Designing an antibody Fv against ThiS

How does an antibody grip a short helix and the loop that runs out of it, where flexible polar side chains lie among hydrophobic ones? Burying a polar group costs it its water, so the binder must offer a partner in return while still fitting the nonpolar surface next door. That was the problem posed by this site on the thiamine biosynthesis protein ThiS, from Pseudomonadota. All the structures and effects here were predicted, and none came from measurement.

The target sequence: MQVLINGEAHALEAPIELAALLQQLGYRGETFAVAHNGGFVARSEYMNTQVESGDSLEIVAPVVGG

The starting Fv: VH: QVQLVQSGAEVKKPGASVKVSCKASGYNFLSYALHWVRQAPGQGLEWMGEISTLFGKTNYNEKFKSRVTMTRDTSTSTVYMELSSLRSEDTAVYYCARMYTIADEDLWGQGTTVTVSS VL: DIQMTQSPSSLSASVGDRVTITCRASQGIYNDAAWYQQKPGKAPKLLIYSADSLATGVPSRFSGSGSGTDFTFTISSLQPEDIATYYCQQYSALPLTFGQGTKLEIK

Computed backbone of the complex, before any changes:
């Protein structure tokens, strides 16, 4: 399956929770915001949001370490 | 149950290498990156690096970058940390951990004691 | 690297006392601070994240506050099972770094 993250394609083997995907991408803390298929996702919903084939994520952060 | 189980204690001579394993169970291994943190006797905690279990990407603390290698085996839900060119100051307990970064809990392995002595 | 300077290095208090530990970051880390408890022979356990949020299952006598560079960890009423070493940690930038620890004893 494939998802767009900030306009770039990423291959995934299966659907994944948004919280897990963000952590795997190296995002930390609370200084970023996420839109899932054009809709803002509250931080409290990260663990309840599934990222599936064809989804797009827009992640806005000031600086991502690593 | 959700857990990280590490390989057993190791005794090594200076100049040797050690490879510590960390097996995840009870959760989706590919959902969370894993970190390695060590603690010398009577000392504080020191972060060594991380590995993305999903992507395989590593980030190493520069202090260890020339001597550390972290790998994962998705078929066995296991990560490995190998530290080469061991010195007496590498004597420590080595932990693998799923550390807090977003809205999640931490999870730590039981620790692996590595003793480096002549 | 972001240095975390923790104070005091050791502390002795009585059951029921209010205990306060401080941590200072060498540069601004927003609220990306965590506090860990470690008992002898055990792995660390997360108590506080995001400077002031309690981790799941952590008793409410534990609390944290602060932002930027100055952070405080408090036990409102010390219990016997709180004997441990406490560490602050920043996760704002790599490498992740810990304070040097505060050993807490009951007198």
């Amino acid at each position: 399956m494939q998802v767009l993250i900030n306009g770039e394609a990423h291959a995934l083997e299966a659907p994944i929770e948004l919280a897990a995907l963000l952590q795997q991408l190296g995002y930390r803390g609370e200084t970023f915001a996420v839109a899932h298929n054009g809709g803002f996702v509250a931080r409290s919903e990260y663990m309840n949001t599934q990222v599936e084939s064809g989804d797009s994520l827009e992640i806005v952060a000031p600086v991502v370490g690593g | 149950q959700v857990q990280l189980v590490q390989s057993g204690a190791e005794v090594k001579k200076p100049g040797a290498s050690v490879k510590v394993s960390c097996k995840a169970s009870g959760y989706n291994f590919l959902s969370y990156a894993l970190h390695w943190v060590r603690q010398a006797p009577g000392q504080g905690l020191e972060w060594m690096g991380e590995i993305s279990t999903l992507f395989g990407k590593t980030n190493y603390n520069e202090k260890f970058k020339s001597r550390v290698t972290m790998t994962r085996d998705t078929s066995t839900s296991t990560v490995y940390m190998e530290l080469s060119s061991l010195r007496s100051e590498d004597t420590a307990v080595y932990y693998c951990a799923r550390m807090y970064t977003i809205a999640d809990e931490d999870l730590w392995g039981q620790g692996t004691t590595v003793t480096v002595s002549s | 690297d972001i240095q975390m300077t923790q104070s005091p290095s050791s502390l002795s208090a009585s059951v029921g006392d209010r205990v306060t530990i401080t941590c200072r970051a060498s540069q601004g880390i927003y609220n990306d601070a965590a506090w860990y408890q470690q008992k002898p022979g055990k792995a660390p356990k997360l108590l506080i994240y995001s400077a002031d949020s309690l981790a799941t299952g952590v008793p409410s006598r534990f609390s944290g506050s602060g932002s930027g560079t100055d952070f405080t960890f408090t036990i409102s009423s010390l219990q016997p099972e709180d004997i441990a070493t406490y560490y602050c940690q920043q996760y704002s930038a790599l490498p992740l770094t810990f304070g040097q620890g505060t050993k807490l004893e009951i007198k």

The prefixes H: and L: mark the binder's heavy and light chains, and unprefixed residues belong to the target. Numbering is sequential along each chain and follows no antibody scheme. Each variant was built on, and compared with, the best design so far, called the working design.

1. The first variant combined H:Tyr32 to Ile, in CDR-H1, with H:Thr101 to Leu, in CDR-H3. The tyrosine had only grazed Gln23 and Gln24, while the threonine had packed against Arg28 and shared a main-chain hydrogen bond with Gly29. The pair was predicted to weaken binding and was dropped. No reliable pose emerged, so neither substitution could be singled out.

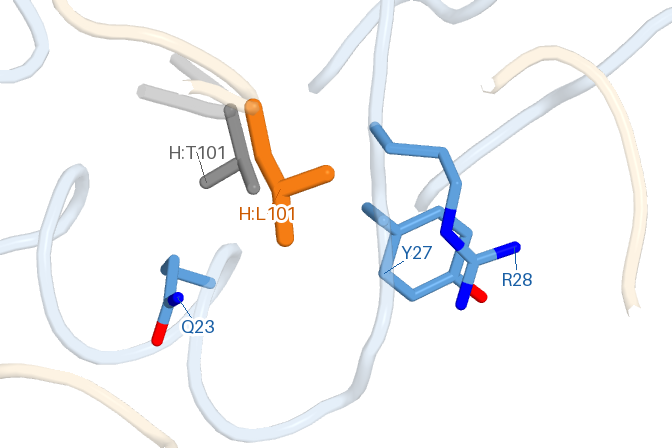
H:Thr101 to Leu near Gln23, Tyr27 and Arg28, with the old side chain gray, the new one orange and target residues blue. The close-ups each come from a single predicted structure, whose polar contacts are dashed; a bond that most other predictions lack is treated as absent in the text.

2. In CDR-H2, H:Leu54 to Thr replaced a side chain that lay against Gln24. Predicted affinity fell, and the leucine stayed. The complex could not be modelled with confidence, but a shorter, more polar residue may have covered the glutamine less well.

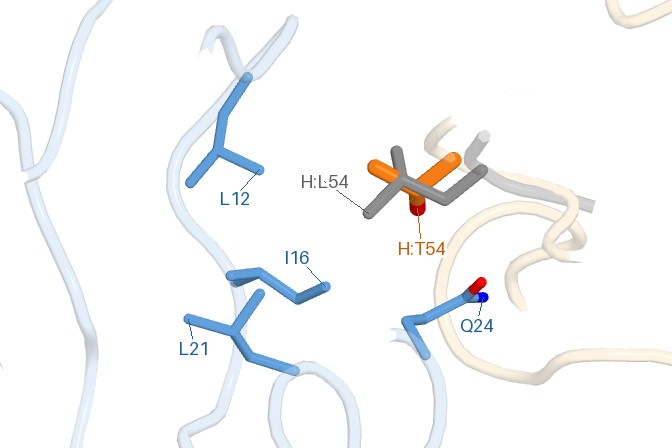
H:Leu54 to Thr, with Leu12, Ile16, Leu21 and Gln24.

3. Next door, H:Phe55 to Gln removed a ring that rested on Gln24 and Leu25. The predicted effect was negative, and the variant was set aside. Its pose was also uncertain. An amide would plausibly be a poor replacement for an aromatic face against a leucine.

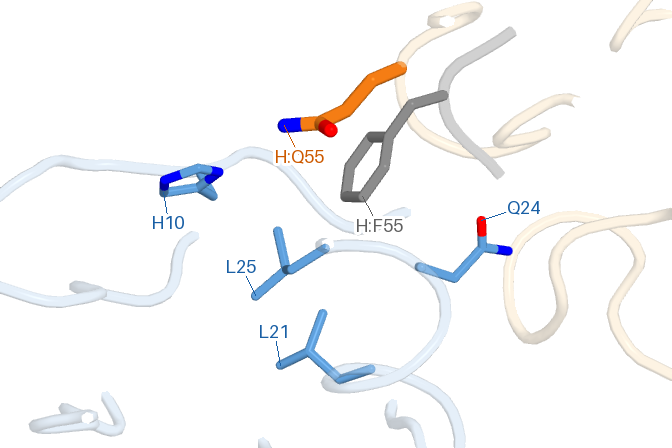
H:Phe55 to Gln, with His10, Leu21, Gln24 and Leu25.

4. H:Leu54 to Asn came together with H:Thr101 to Ser, altering the residues that packed on Gln24 and Arg28, respectively. This was predicted to be strongly deleterious and was discarded. There was no trustworthy pose to inspect. Both substitutions gave up nonpolar surface, a possible cause, though their shares could not be separated.

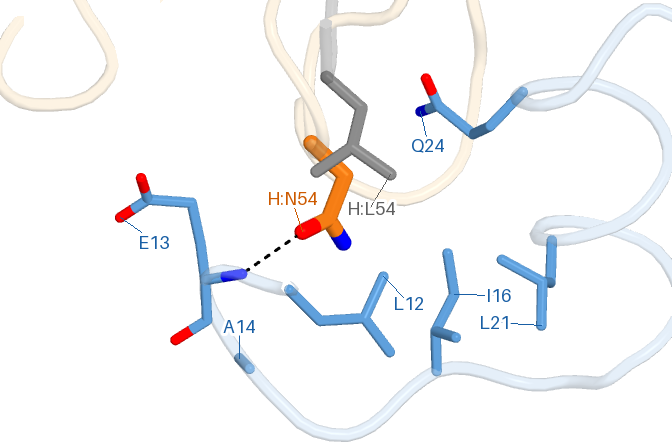
H:Leu54 to Asn, with target residues including Leu12, Ile16, Leu21 and Gln24.

5. On the light chain, L:Tyr30 to Asp changed a CDR-L1 residue that packed against Thr31. The substitution was predicted to be neutral, and the working design kept its tyrosine. Aspartate hardly reached Thr31, which suggested that this contact contributed little.

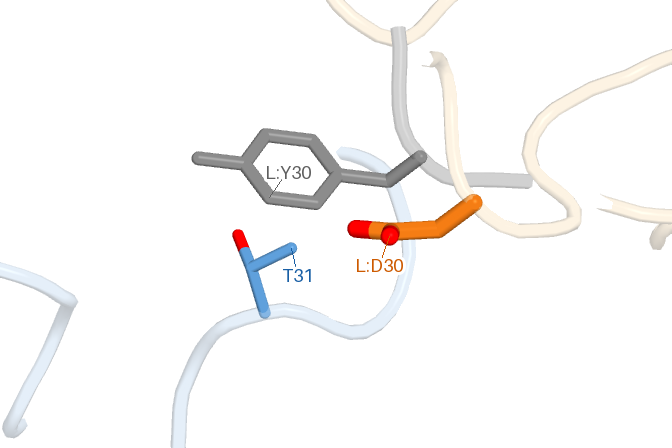
L:Tyr30 to Asp, beside Thr31.

6. H:Tyr32 to His revisited the ring that brushed Gln23 and Gln24. It was predicted to strengthen binding and entered the working design. The main chain of H:His32 now made a hydrogen bond to Gln24. Since the bond came from the backbone, the smaller ring probably helped indirectly, by letting the loop settle against the helix.

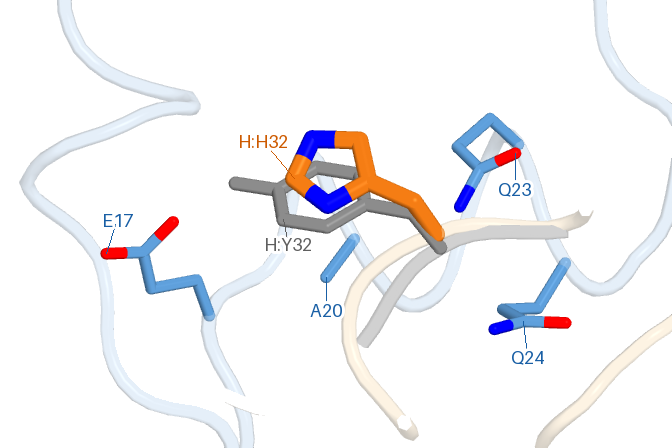
H:Tyr32 to His, with Glu17, Ala20, Gln23 and Gln24.

7. H:Tyr100 to Asp altered a CDR-H3 residue with no lasting target contact. Predicted affinity dropped, so the tyrosine remained. The aspartate packed on Gln23, and H:Glu50 gained a salt bridge to Arg28. However, H:Thr101 lost its hold on Arg28 and Gly29, and H:Ile102 left Tyr27. The tyrosine may have been supporting the loop's shape, something a new ion pair apparently could not make up for.

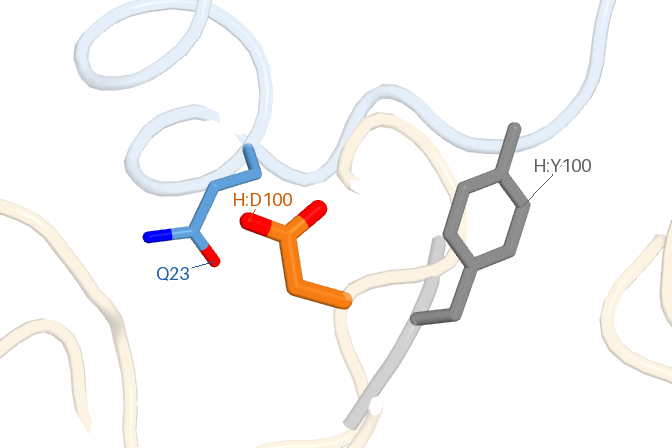
H:Tyr100 to Asp, beside Gln23.

8. H:Ile102 to Tyr enlarged a side chain nestled among Leu22, Gln23, Tyr27 and Phe32. The variant was predicted to bind more weakly and was not kept. Tyrosine retained Leu22 and Phe32 but traded the other two for Ala19 and Tyr46. H:Thr101 shifted its packing from Arg28 to Gln23, and L:Tyr91 lost a backbone hydrogen bond to Arg28, although the H:Glu50 salt bridge appeared again. The ring seemed too large to fit without disturbing its neighbours.

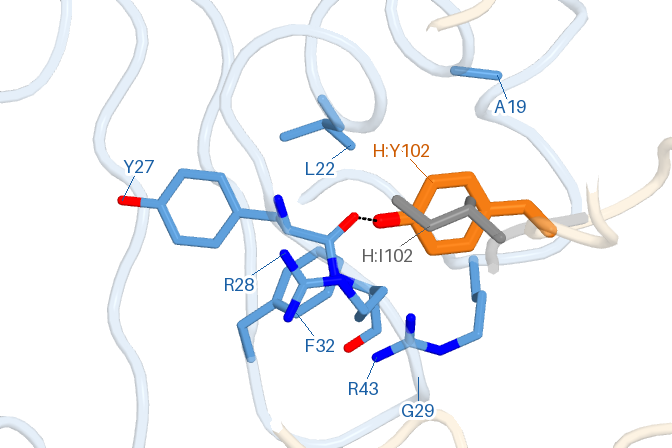
H:Ile102 to Tyr, with target residues including Ala19, Leu22, Tyr27 and Phe32.

9. H:Leu30 to Thr was paired with H:His32 to Tyr, at two CDR-H1 positions that bonded to Gln24 through their backbones. The predicted effect was negative, and neither was retained. H:Thr30 kept its bond, whereas H:Tyr32 merely skimmed Gln23, Gln24 and Met47, and L:Tyr91 lost its bond to Arg28. Undoing the gain of variant 6 was the likeliest cause, though the threonine was never tested alone.

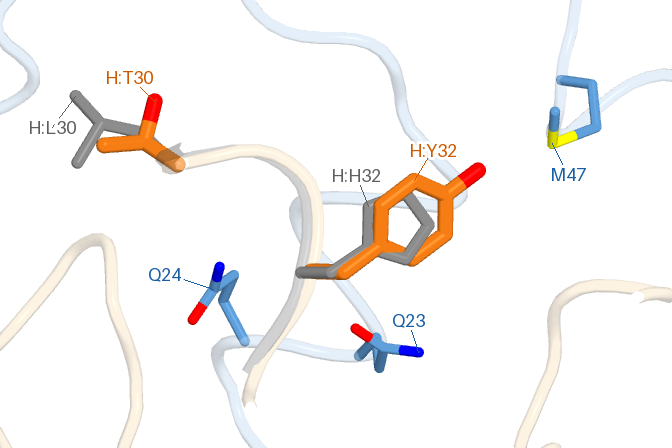
H:His32 to Tyr and H:Leu30 to Thr, with Gln23, Gln24 and Met47.

10. H:Ser31 to Asp changed a residue whose main chain was hydrogen-bonded to Gln23. Predicted affinity rose, and the aspartate joined H:His32 in the working design. It preserved the bond and added packing against Ala20. No salt bridge appeared, so the gain may have come from closer coverage of the helix.

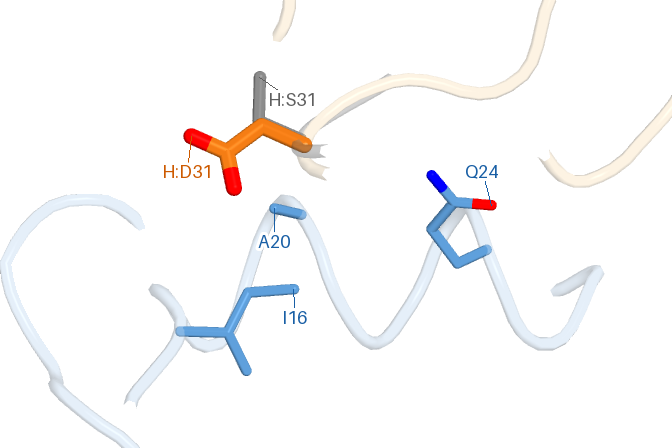
H:Ser31 to Asp, with Ile16, Ala20 and Gln24.

11. H:Leu30 to Lys put a positive charge on a residue that had engaged Gln24 through its backbone. Predicted affinity was essentially unchanged, and the leucine stayed. Lysine kept the bond and formed a salt bridge with Glu13. Exposed ion pairs often barely repay the water and flexibility they give up, which may have been the case here.

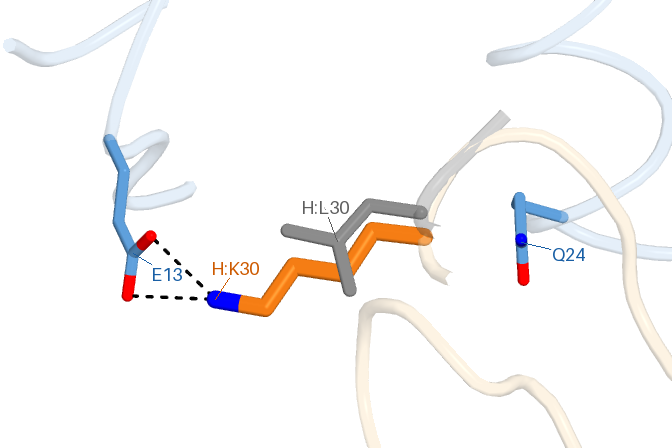
H:Leu30 to Lys, with Glu13 and Gln24.

12. Two small residues grew at once, with H:Ala33 to Arg and H:Ala103 to Leu. The first alanine had made a backbone hydrogen bond to Gln23, and the second had touched Met47. The pair was predicted to be beneficial, and both were carried forward. H:Arg33 packed along Gln23 and Gln24 and hydrogen-bonded to their main chain, as suits a cationic donor at a helix's C-terminal end. H:Leu103 covered Tyr46 and Met47, and its backbone bonded to Gln23. H:Tyr100 and the backbone of H:Ile102 gained hydrogen bonds to Arg43, while H:Phe55 lost contact with His10. The longer side chains probably filled unused space, but neither could be credited alone.

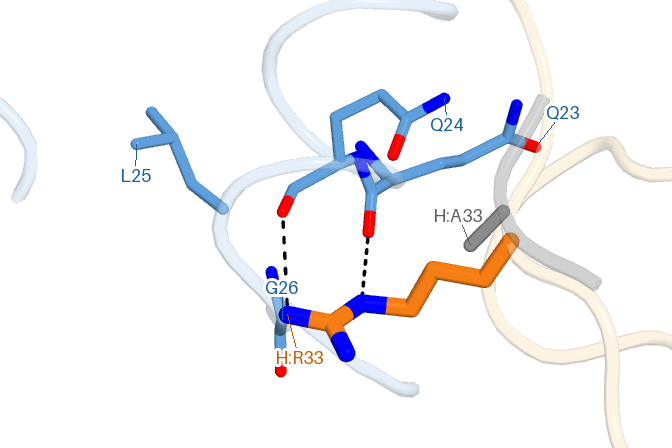
H:Ala33 to Arg, with Gln23, Gln24, Leu25 and Gly26.

13. H:Leu30 to Lys was then combined with H:Thr101 to Phe. The leucine's backbone had bonded to Gln24, and the threonine had engaged Arg28 and Gly29. This was predicted to weaken binding, leaving the working design as it was. Lysine kept the Gln24 bond and reached Glu13, while phenylalanine packed on Arg28 but lost the Gly29 bond. Also gone were the contacts of H:Asp31 with the side of the helix at Gln23, H:Tyr100 with Arg43, and H:Ile102 with Tyr27. Either substitution could have unsettled the fit.

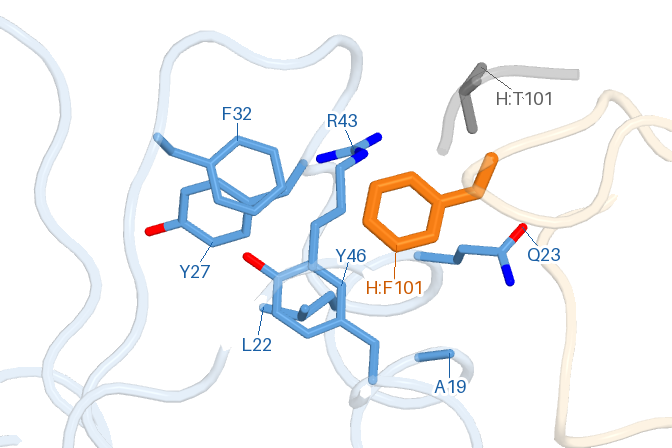
H:Thr101 to Phe, with target residues including Gln23, Tyr27, Phe32 and Arg43.

14. H:Thr101 to Phe was also tried with L:Asn31 to Ser, changing the partner of Arg28 and Gly29 along with an asparagine that by now scarcely touched Glu30. The predicted effect was negative, and both were left out. Serine made no steady contact. Phenylalanine again lay on Arg28 without the Gly29 bond, and the same contacts with Gln23, Arg43 and Tyr27 disappeared. The repeated pattern pointed to the bulky ring displacing CDR-H3, although it was never isolated.

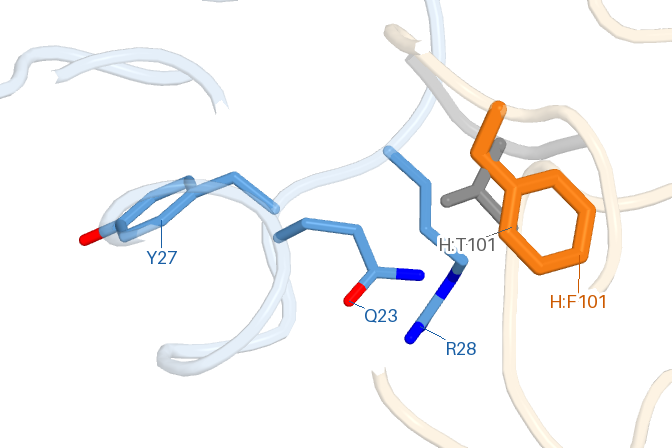
H:Thr101 to Phe, with Gln23, Tyr27 and Arg28.

15. H:Leu30 to Lys was tested alone on the working design that now held H:Arg33 and H:Leu103, with the leucine's backbone still bonded to Gln24. Predicted affinity fell sharply, and the leucine was retained. Lysine made the same local contacts as in variant 11, but CDR-H3 lost the H:Tyr100 bond to Arg43, the H:Ile102 packing on Tyr27 and the H:Leu103 bond to Gln23. Perhaps reaching Glu13 shifted the binder in a way that only the earlier interface tolerated. The local contacts did not explain the difference.

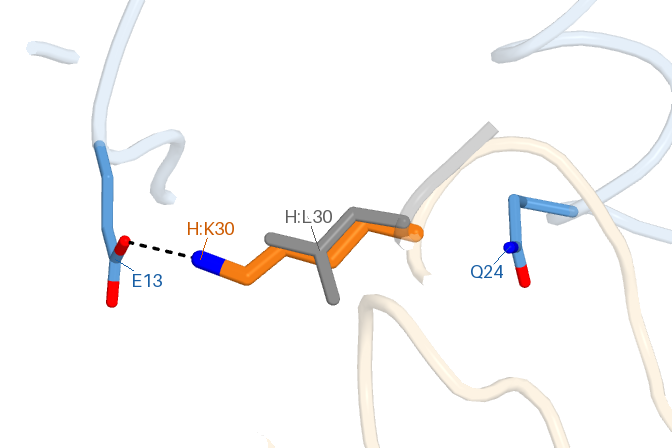
H:Leu30 to Lys, with Glu13 and Gln24.

The best design overall was variant 12, carrying H:Ser31 to Asp, H:Tyr32 to His, H:Ala33 to Arg and H:Ala103 to Leu. It was predicted to bind far more strongly than the starting Fv, with moderate confidence in the modelled interface.

Its sequence: VH: QVQLVQSGAEVKKPGASVKVSCKASGYNFLDHRLHWVRQAPGQGLEWMGEISTLFGKTNYNEKFKSRVTMTRDTSTSTVYMELSSLRSEDTAVYYCARMYTILDEDLWGQGTTVTVSS VL: DIQMTQSPSSLSASVGDRVTITCRASQGIYNDAAWYQQKPGKAPKLLIYSADSLATGVPSRFSGSGSGTDFTFTISSLQPEDIATYYCQQYSALPLTFGQGTKLEIK

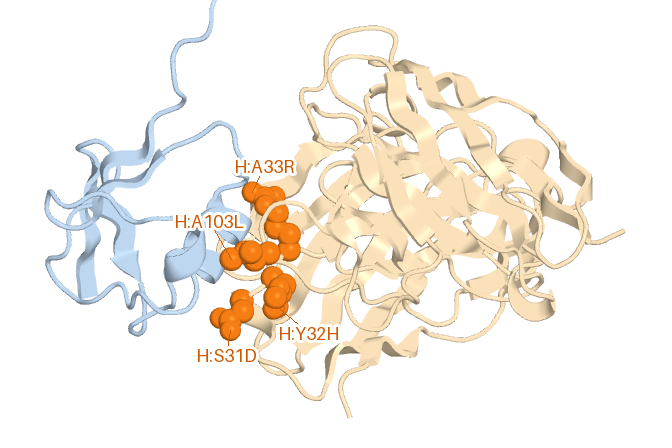
The whole final complex, with the target pale blue, the binder pale orange and the side chains that differ from the start as orange spheres.

So what did this target want from a binder? The predictions favored surrounding Gln23 and Gln24 with hydrogen bonds, many of them from the binder's main chain, supplied by H:30 to H:33, H:Ser52, H:Thr53, H:Leu103 and H:Asp104. Within CDR-H1, they favored aspartate at H:31 and histidine at H:32, along with arginine at H:33 when paired with leucine at H:103 over Tyr46 and Met47. They also favored keeping hydrophobic cover from H:Leu54 and H:Phe55, tyrosine at H:100, threonine at H:101 beside Arg28 and Gly29, and a compact branched residue at H:102 against Leu22, Tyr27 and Phe32. The light chain touched the target's loop from Arg28 to Thr31, and L:30 tolerated losing its ring.

The predictions argued against polar replacements at H:54 and H:55, aspartate at H:100, lysine at H:30 in the final setting, and aromatic bulk at H:102 and probably H:101. New salt bridges to Glu13 or Arg28 never came with a predicted gain, and were a poor trade whenever CDR-H3 lost contacts along the way.